# Substitutions in a minibinder against a methyltransferase domain-containing protein

The target is a methyltransferase domain-containing protein.

Target sequence: MASGTPERRQIRFDVLSQVGNMAGASVLDIGCGFGDFYQYLKDRDIRAKYTGYDINGDLIKICRNKFPEADFEVKDIQKDTIFEKFDFVFSSQTFNNKLQYDDNEKVIKDVLKKAYDICTDRGGVAVDMITSYVDFKEARLHYYKPEEIFSYCKTLTKRVVLRHDYPLFEFAVYMYKDFKGWGKNDTK

Starting binder sequence: VTVAEVEAMYNELREMLGAIEDPSARAIMEQMLAEFETDFGRGGDNSDLRELYEEIRERIEELIEAQQ

In silico complex, binder last:
């Protein structure tokens, strides 16, 4: 997703990449935009099997021209069935526009659920979005409450991290699959 | 940058955005333009505004070219 200056993108992607070690892993980038996250991986020599999804066909054309070695597909993550699994699933700043005909909160929750479902046990999900903890709000953007997003993620898994500690007006959540048997009532 | 310069940057970007035909592509650039407005509205050191302007302009140009 296109967002911010190069410096801001570096900070953001550093935080997203802390979800786990992507070397040799399969990676899905939901809302890949202009391919900035793939460029970040290249610049850091992080050798992942990268796939980028975006609903916009022109952005996918741009990505394929820039990065012919990576996979980019026109996909609507909300409507399309995704049969493939990925070790890491990302979405960066994809859902910040205030929706006219839909509910931003419902959309982000549906995306988080689907990202969690297609993520393997060995990896994780990392998603960032604009935070409601700001003094100035632009009318065209939807600002997410980090505590409500965290609470929703907790309905999917016990393993949730909230990052709201870096110098951007945003937050990130990480989700991991539960360990087998973790969280069961152990009366034994 | 001055207020007059920021207004000129914004107006140019809005005019360029009008050439993007696909609504989903326009929405992406509207988000970046909202970031530009947010940075300006926060005041203080506006050193990022020129960089944001250049990034947004380049991205709009890429989208216009891709739609041909």
């Amino acid at each position: 997703m296109a967002s911010g200056t190069p410096e801001r993108r570096q900070i953001r992607f550093d935080v997203l990449s802390q979800v786990g070690n992507m070397a040799g892993a399969s990676v899905l980038d939901i809302g890949c935009g202009f391919g900035d996250f793939y460029q970040y991986l290249k610049d850091r020599d992080i050798r992942a099997k990268y796939t980028g999804y975006d609903i916009n066909g022109d952005l996918i054309k741009i990505c394929r021209n820039k990065f012919p070695e990576a996979d980019f597909e026109v996909k609507d993550i909300q409507k399309d069935t995704i049969f493939e699994k990925f070790d890491f699933v990302f979405s960066s700043q994809t859902f910040n526009n205030k929706l006219q005909y839909d509910d931003n909160e419902k959309v982000i929750k549906d995306v988080l659920k689907k990202a969690y479902d297609i993520c393997t046990d060995r990896g994780g999900v990392a998603v960032d979005m604009i935070t409601s903890y700001v003094d100035f709000k632009e009318a065209r953007l939807h600002y997410y409450k980090p505590e409500e997003i965290f609470s929703y993620c907790k309905t999917l898994t016990k393993r949730v991290v909230l990052r709201h500690d870096y110098p951007l007006f945003e937050f990130a959540v990480y989700m991991y699959k539960d360990f087998k048997g973790w969280g069961k009532n152990d009366t034994k | 940058v001055t207020v007059a310069e920021v207004e000129a940057m914004y107006n140019e970007l809005r005019e360029m955005l009008g050439a993007i035909e696909d609504p989903s592509a326009r929405a992406i650039m509207e988000q970046m333009l909202a970031e530009f407005e947010t940075d300006f509205g926060r005041g203080g050191d506006n050193s990022d505004l020129r960089e944001l302007y250049e990034e947004i302009r380049e991205r709009i140009e890429e989208l216009i070219e891709a739609q041909q």

All structures and binding effects are computational predictions, and none is measured experimentally.

1. R59E ranks far worse than the starting design, which remains the parent. Binder Arg59, in helix 3, forms a salt bridge with target Asp36 and packs against target Phe34, although it also lies near the like-charged Arg9. The mutant has no reliable modelled pose. Glutamate probably replaces attraction to Asp36 with repulsion, which a better charge match to Arg9 does not offset.

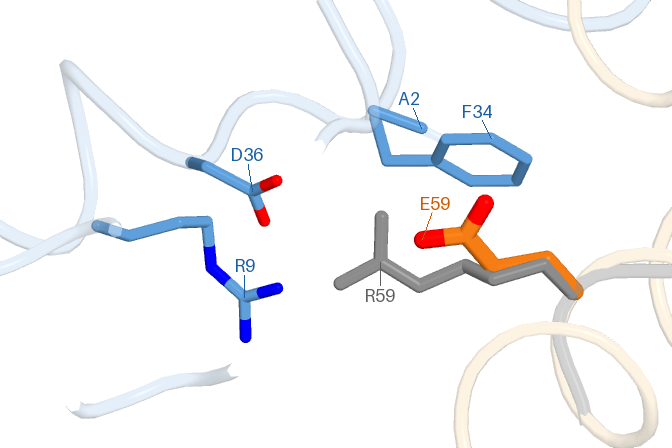
R59E overlaid on the parent's pose near target Arg9, Phe34 and Asp36, with the old side chain gray, the new one orange and target residues blue. Each close-up shows one of several predicted models, with close polar atoms joined by dashes; the text goes by what most predictions agree on, which may be fewer bonds.

2. With D22N, T38V and R59E together, computed binding goes down sharply. In the parent, loop residue Asp22 hydrogen-bonds to target Asn56 near the like-charged Asp58, and Thr38 in helix 2 rests on target Phe136. The mutant cannot be placed with confidence. R59E alone has a similar effect, so little can be inferred about its companions.

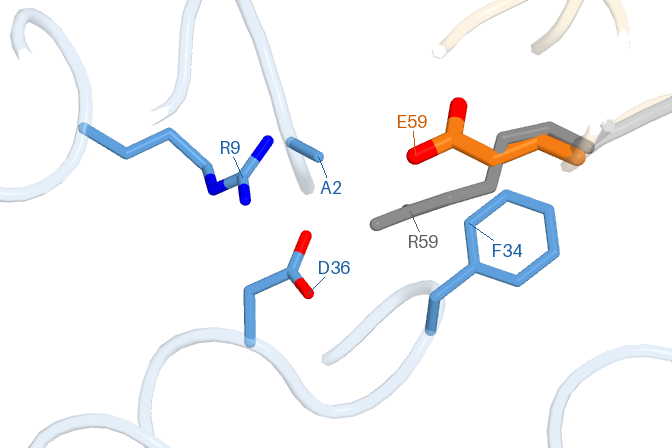
R59E with target Ala2, Arg9, Phe34 and Asp36.

3. The combination E35D, R59K and Q67E underperforms by a wide margin in silico and yields no dependable pose. Binder Glu35, in helix 2, hydrogen-bonds to target Ser3 and the Gly4 backbone, which the shorter aspartate may struggle to reach. Lysine keeps the positive charge at 59, and binder Gln67 only grazes target Asp58. The three effects cannot be separated.

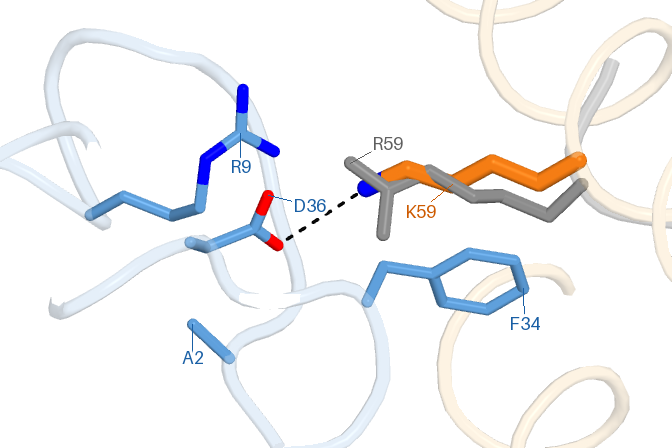
R59K with target Ala2, Arg9, Phe34 and Asp36.

4. Q31K causes a large decrease in predicted affinity. The parent's Gln31, in helix 2, hydrogen-bonds to the backbone of target Gln93 and lies against Asn97. The mutant's placement is uncertain, but this site plausibly suits a neutral amide better than a longer, charged side chain.

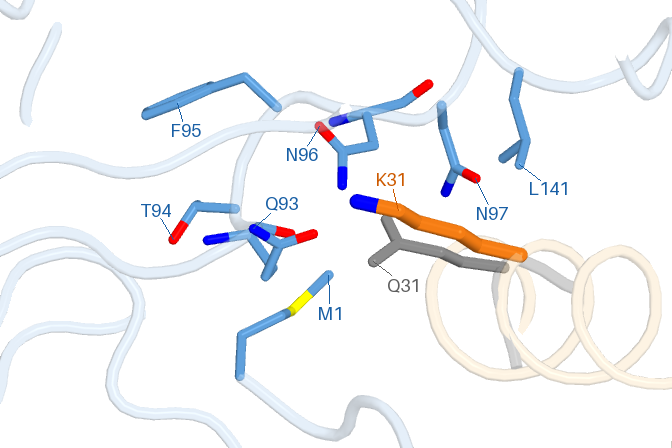
Q31K overlaid on the parent's pose, with target Met1, Gln93, Asn96 and Asn97.

5. S24F, E35I and E62Q are together expected to hurt binding severely, and no convincing complex emerges. The first two remove the side chains that hydrogen-bond to target Asn56 and Ser3, respectively. The third neutralizes binder Glu62, which touches target Phe34 from helix 3. Lost hydrogen bonding is a likely cause, though no substitution is isolated.

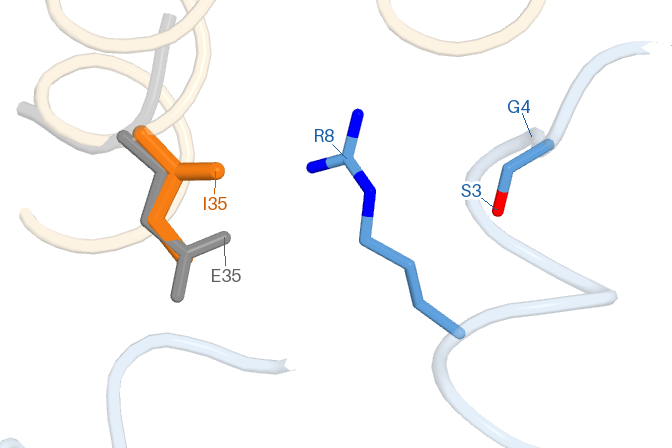
E35I with target Ser3, Gly4 and Arg8.

6. E55F ranks worse than the parent. Binder Glu55, in helix 3, packs on target Pro6 and forms a salt bridge with Arg9, whereas phenylalanine lies against Ser3, Gly4 and Arg9 with no charge to pair. Binder Met32 shifts from target Ala2 to Phe34, Leu52 leaves target Thr5, and Glu35 loses its hydrogen bond to Gly4. The added aromatic packing apparently does not repay these losses.

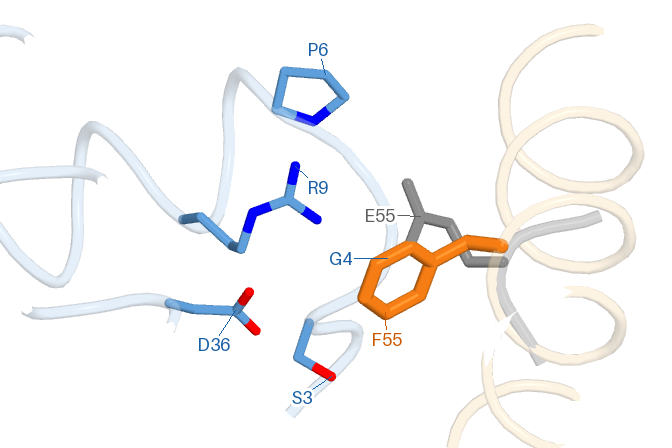
E55F with target Ser3, Gly4, Pro6 and Arg9.

7. For L33Q, computed binding goes down. Leucine and glutamine at this helix 2 position both scarcely reach target Arg140, so direct contacts do not explain the result. Elsewhere, binder Ile28 gains contact with target Asn56, but Met29 leaves target Phe34 and the Glu35 bond to Gly4 disappears. Leu33 may help position the helix.

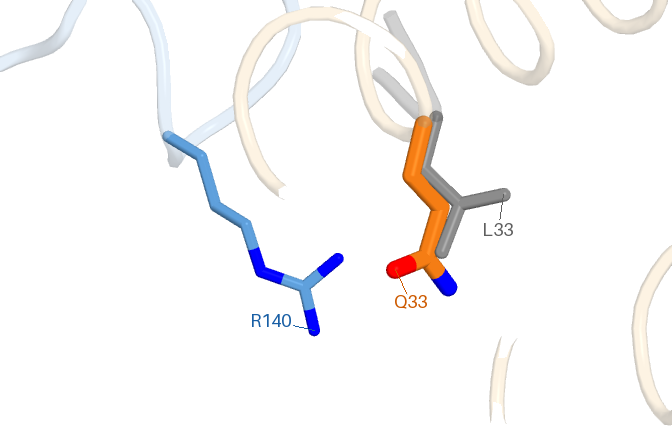
L33Q with target Arg140.

8. The mutant carrying A27L, L52V and R59K underperforms in silico, although the substituted positions keep their contacts. Binder Leu27 retains a backbone hydrogen bond to target Asn97 and adds packing there, Val52 still lies on target Gly4 and Thr5, and Lys59 preserves the Asp36 salt bridge. The cost may be indirect, since binder Met32 leaves target Ala2 and Glu35 loses its packing on Ser3 and its bond to Gly4.

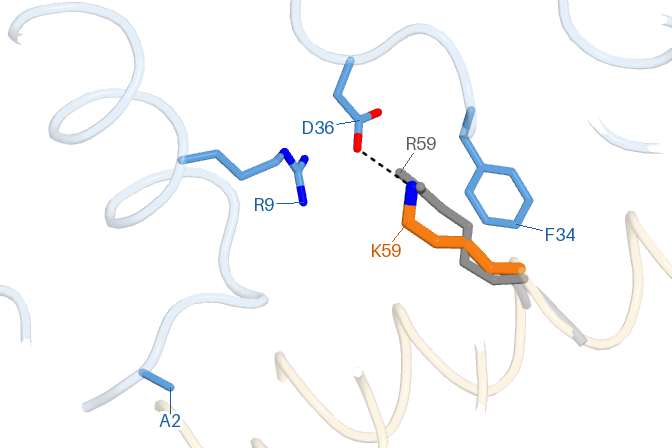
R59K with target Ala2, Arg9, Phe34 and Asp36.

9. Predicted affinity decreases steeply with T38Y, E55W and R59M. The parent's salt bridges from Glu55 to target Arg9 and from Arg59 to target Asp36 can no longer form, and a bulky ring replaces the threonine beside target Phe136. Without a reliable pose, lost charge pairing cannot be distinguished from crowding.

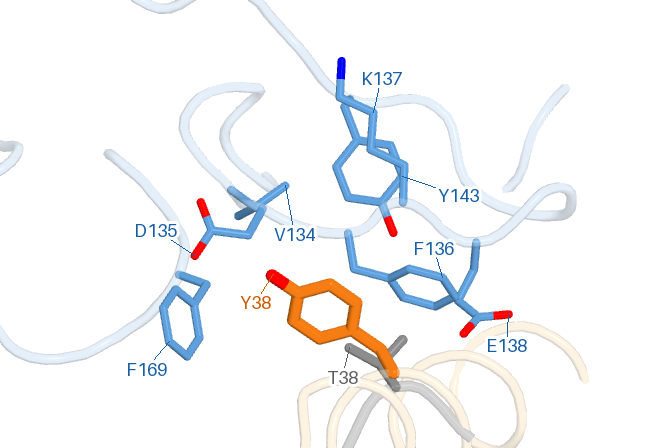
T38Y with target Phe136, Glu138, Tyr143 and Phe169.

10. E51W, R59V and A66R together rank far worse and leave the binder's position unresolved. In the parent's helix 3, Glu51 touches target Thr5 and Pro6, while Ala66 sits against target Asp58 and Ile62 and makes a backbone hydrogen bond to Lys61. Valine at 59 cannot pair with Asp36, which may be enough to explain the outcome, but the two larger side chains could also contribute.

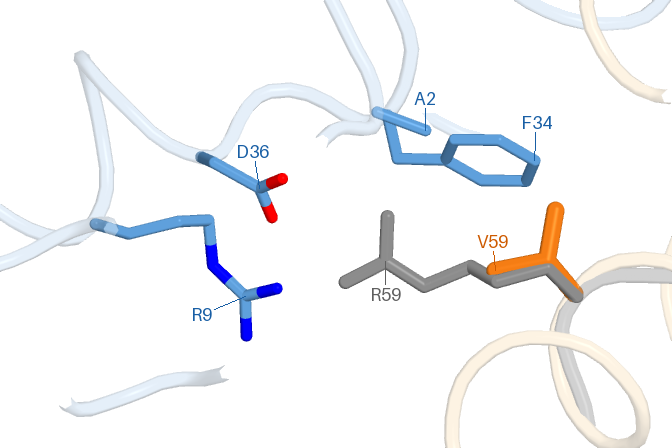
R59V overlaid on the parent's pose, with target Arg9, Phe34 and Asp36.

11. With R42M, computed binding goes up markedly, and this mutant becomes the parent. Both arginine and methionine at this helix 2 position pack against target Phe169, but methionine offers the ring a flexible, nonpolar partner with no charge to desolvate. Binder Glu35 also gains a salt bridge with target Arg8. Either change could underlie the improvement.

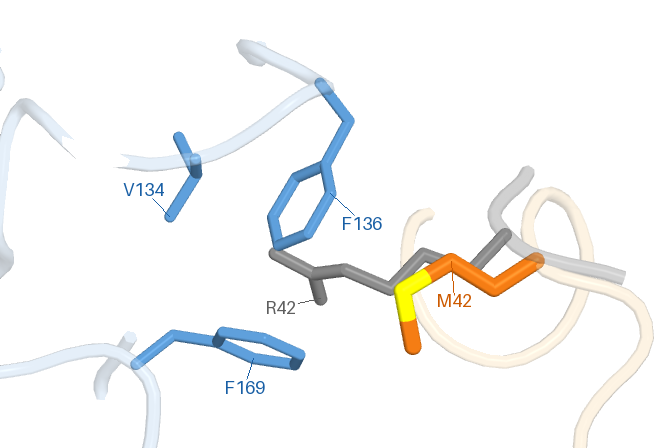
R42M with target Val134, Phe136 and Phe169.

12. Adding L33Q, A34R and T38M is expected to hurt greatly, and the mutant has no trustworthy pose. In the new parent, binder Ala34 fits against target Glu138 and Leu141, while Thr38 touches Phe136 and hydrogen-bonds to Glu138. Larger side chains may crowd this loop, and methionine lacks the threonine hydroxyl. L33Q, unfavorable alone in the earlier parent, may add to the loss.

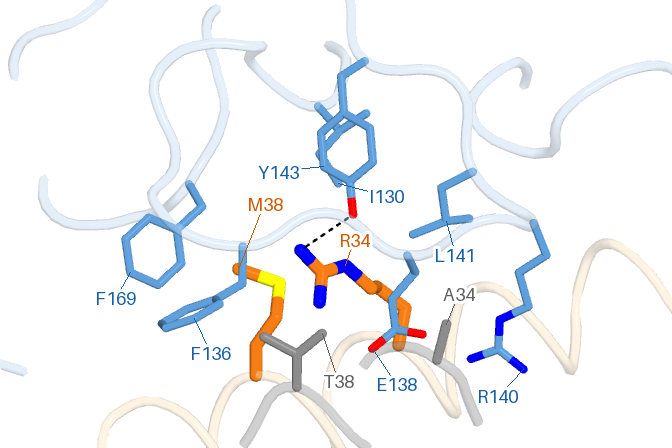
A34R and T38M with target Phe136, Glu138, Arg140 and Leu141.

13. R59Q ranks far below the parent, again without a well-defined complex. Glutamine is polar and removes the like-charge proximity to target Arg9, but it cannot form the salt bridge with Asp36. Together with R59E, this suggests that position 59 needs a positive charge.

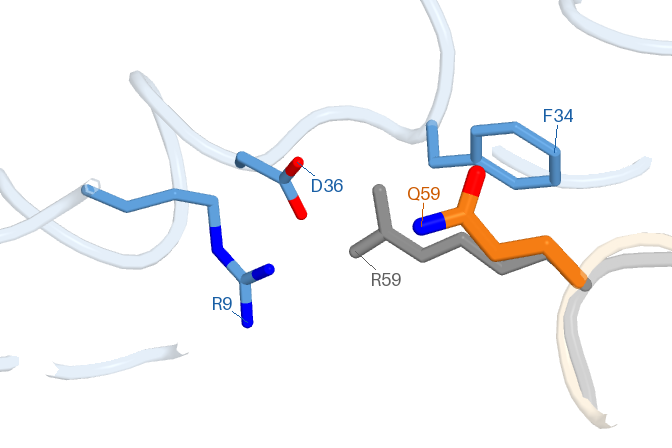
R59Q overlaid on the parent's pose, with target Arg9, Phe34 and Asp36.

14. Predicted affinity decreases with M32E, E37M and D39E, all in helix 2. Binder Glu32 gains a hydrogen bond to target Ser3 where methionine only brushed Gly4, and Glu39 keeps the salt bridge to target Arg8. Met37 escapes the like charge of target Glu138 but gives up a salt bridge with Arg140. Binder Glu35 also trades its bonds to Gly4 and Arg8 for one to target Asn96. The lost interactions seem to outweigh the new ones.

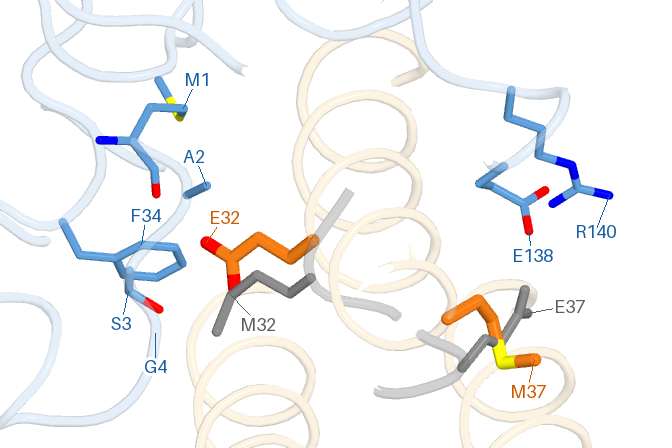
M32E and E37M with target Ser3, Gly4, Glu138 and Arg140.

15. The mutant with I28V, E51S and A66V outperforms the parent in silico and replaces it. In helix 2, residue 28 moves from target Leu59 to Met1. In helix 3, Ser51 keeps contact with target Thr5 but not Pro6, and Val66 packs against target Asp58, Lys61 and Ile62, though the backbone hydrogen bond to Lys61 is lost. Binder Glu37 and Arg59 add packing on target Glu138 and Ala2, respectively. A closer fit is plausible, but no single substitution can be credited.

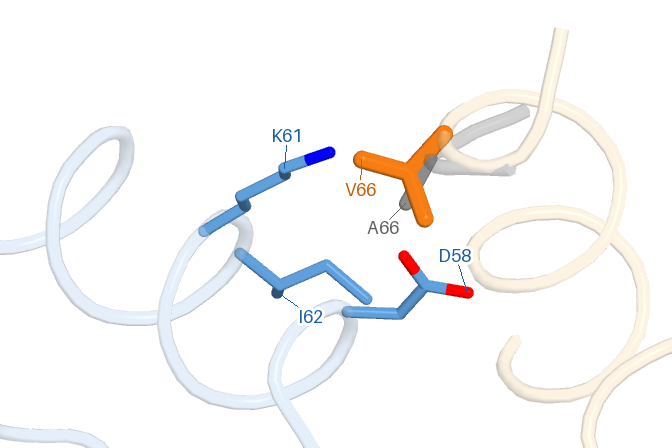
A66V with target Asp58, Lys61 and Ile62.

16. M32Q, D48E and I60V together send computed binding far down. Binder residue 32 shifts from target Ala2 to Met1, while Val28 and Gln31 both lose their packing on Met1. In helix 3, Glu48 keeps the salt bridge to target Arg8 and adds contact with Thr5. Residue 60 has no stable target contact in either form, so any effect there is probably indirect. These modest changes do not fully explain so large a loss.

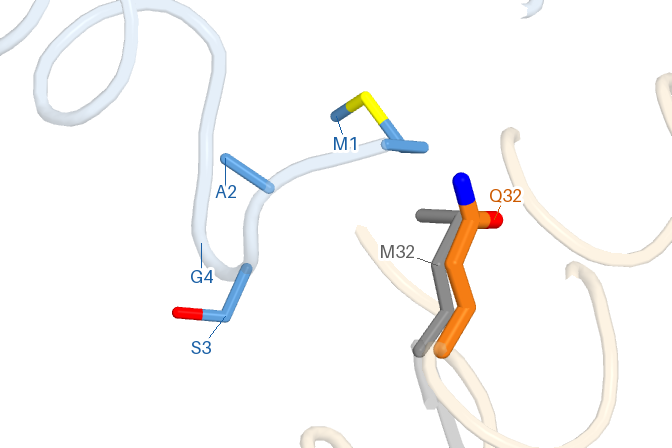
M32Q with target Met1, Ala2, Ser3 and Gly4.

17. L52S ranks worse, and the parent is retained. Binder Leu52 covers target Gly4 and Thr5 from helix 3, whereas serine hardly reaches Gly4. Binder Asp48 picks up contact with Thr5, but Gln31 leaves target Met1, Ala34 leaves target Glu138, and the Glu35 bond to Gly4 is lost. Leucine's nonpolar bulk probably helps hold the target's N-terminal segment in place.

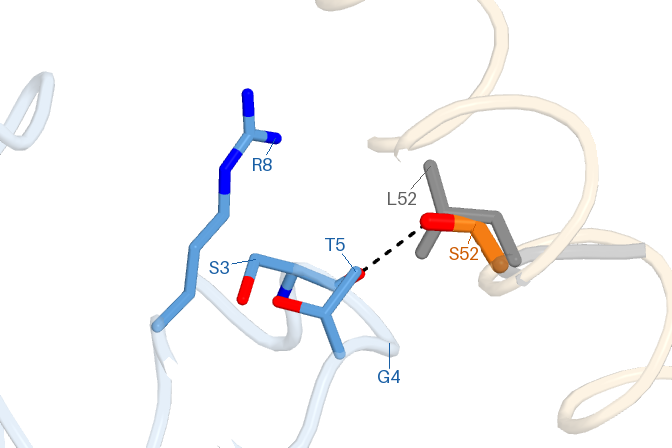
L52S with target Ser3, Gly4, Thr5 and Arg8.

The best design overall is mutant 15, which carries I28V, R42M, E51S and A66V. It ranks far better than the starting design, and its interface is predicted with confidence.

Final binder sequence: VTVAEVEAMYNELREMLGAIEDPSARAVMEQMLAEFETDFGMGGDNSDLRSLYEEIRERIEELIEVQQ

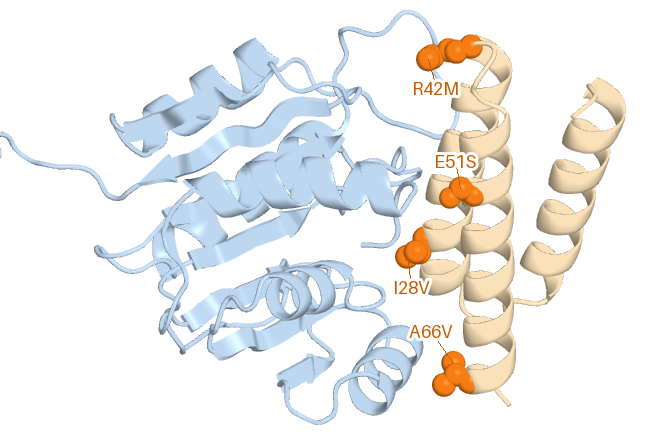
The final complex, with the target pale blue, the binder pale orange and side chains that differ from the start as orange spheres.

The predictions favor a binder that meets this target with helices 2 and 3 and pairs its charges. Binder position 59 needs a positive side chain for target Asp36, preferably arginine, since lysine keeps the salt bridge but appears only in lower-ranked combinations. Position 55 favors glutamate opposite target Arg9. The best design also has acidic residues at 35, 39 and 48 facing target Arg8, and at 30 and 37 facing Arg140. Binder Gln31 and Glu35 supply hydrogen bonds to the target backbone, and loss of the Glu35 bond to Gly4 recurs among lower-ranked mutants.

For nonpolar packing, the predictions most clearly favor methionine at binder position 42, against target Phe136 and Phe169, and leucine at 52, against Gly4 and Thr5. Val28, Ser51 and Val66 are supported only as a set. The substitutions to avoid are neutral or acidic residues at 59, lysine at 31, phenylalanine at 55, serine at 52 and glutamine at 33. Bulky residues at 34 and 38 and replacements for Met32 or Glu35 also appear unfavorable, although that evidence comes only from combined substitutions.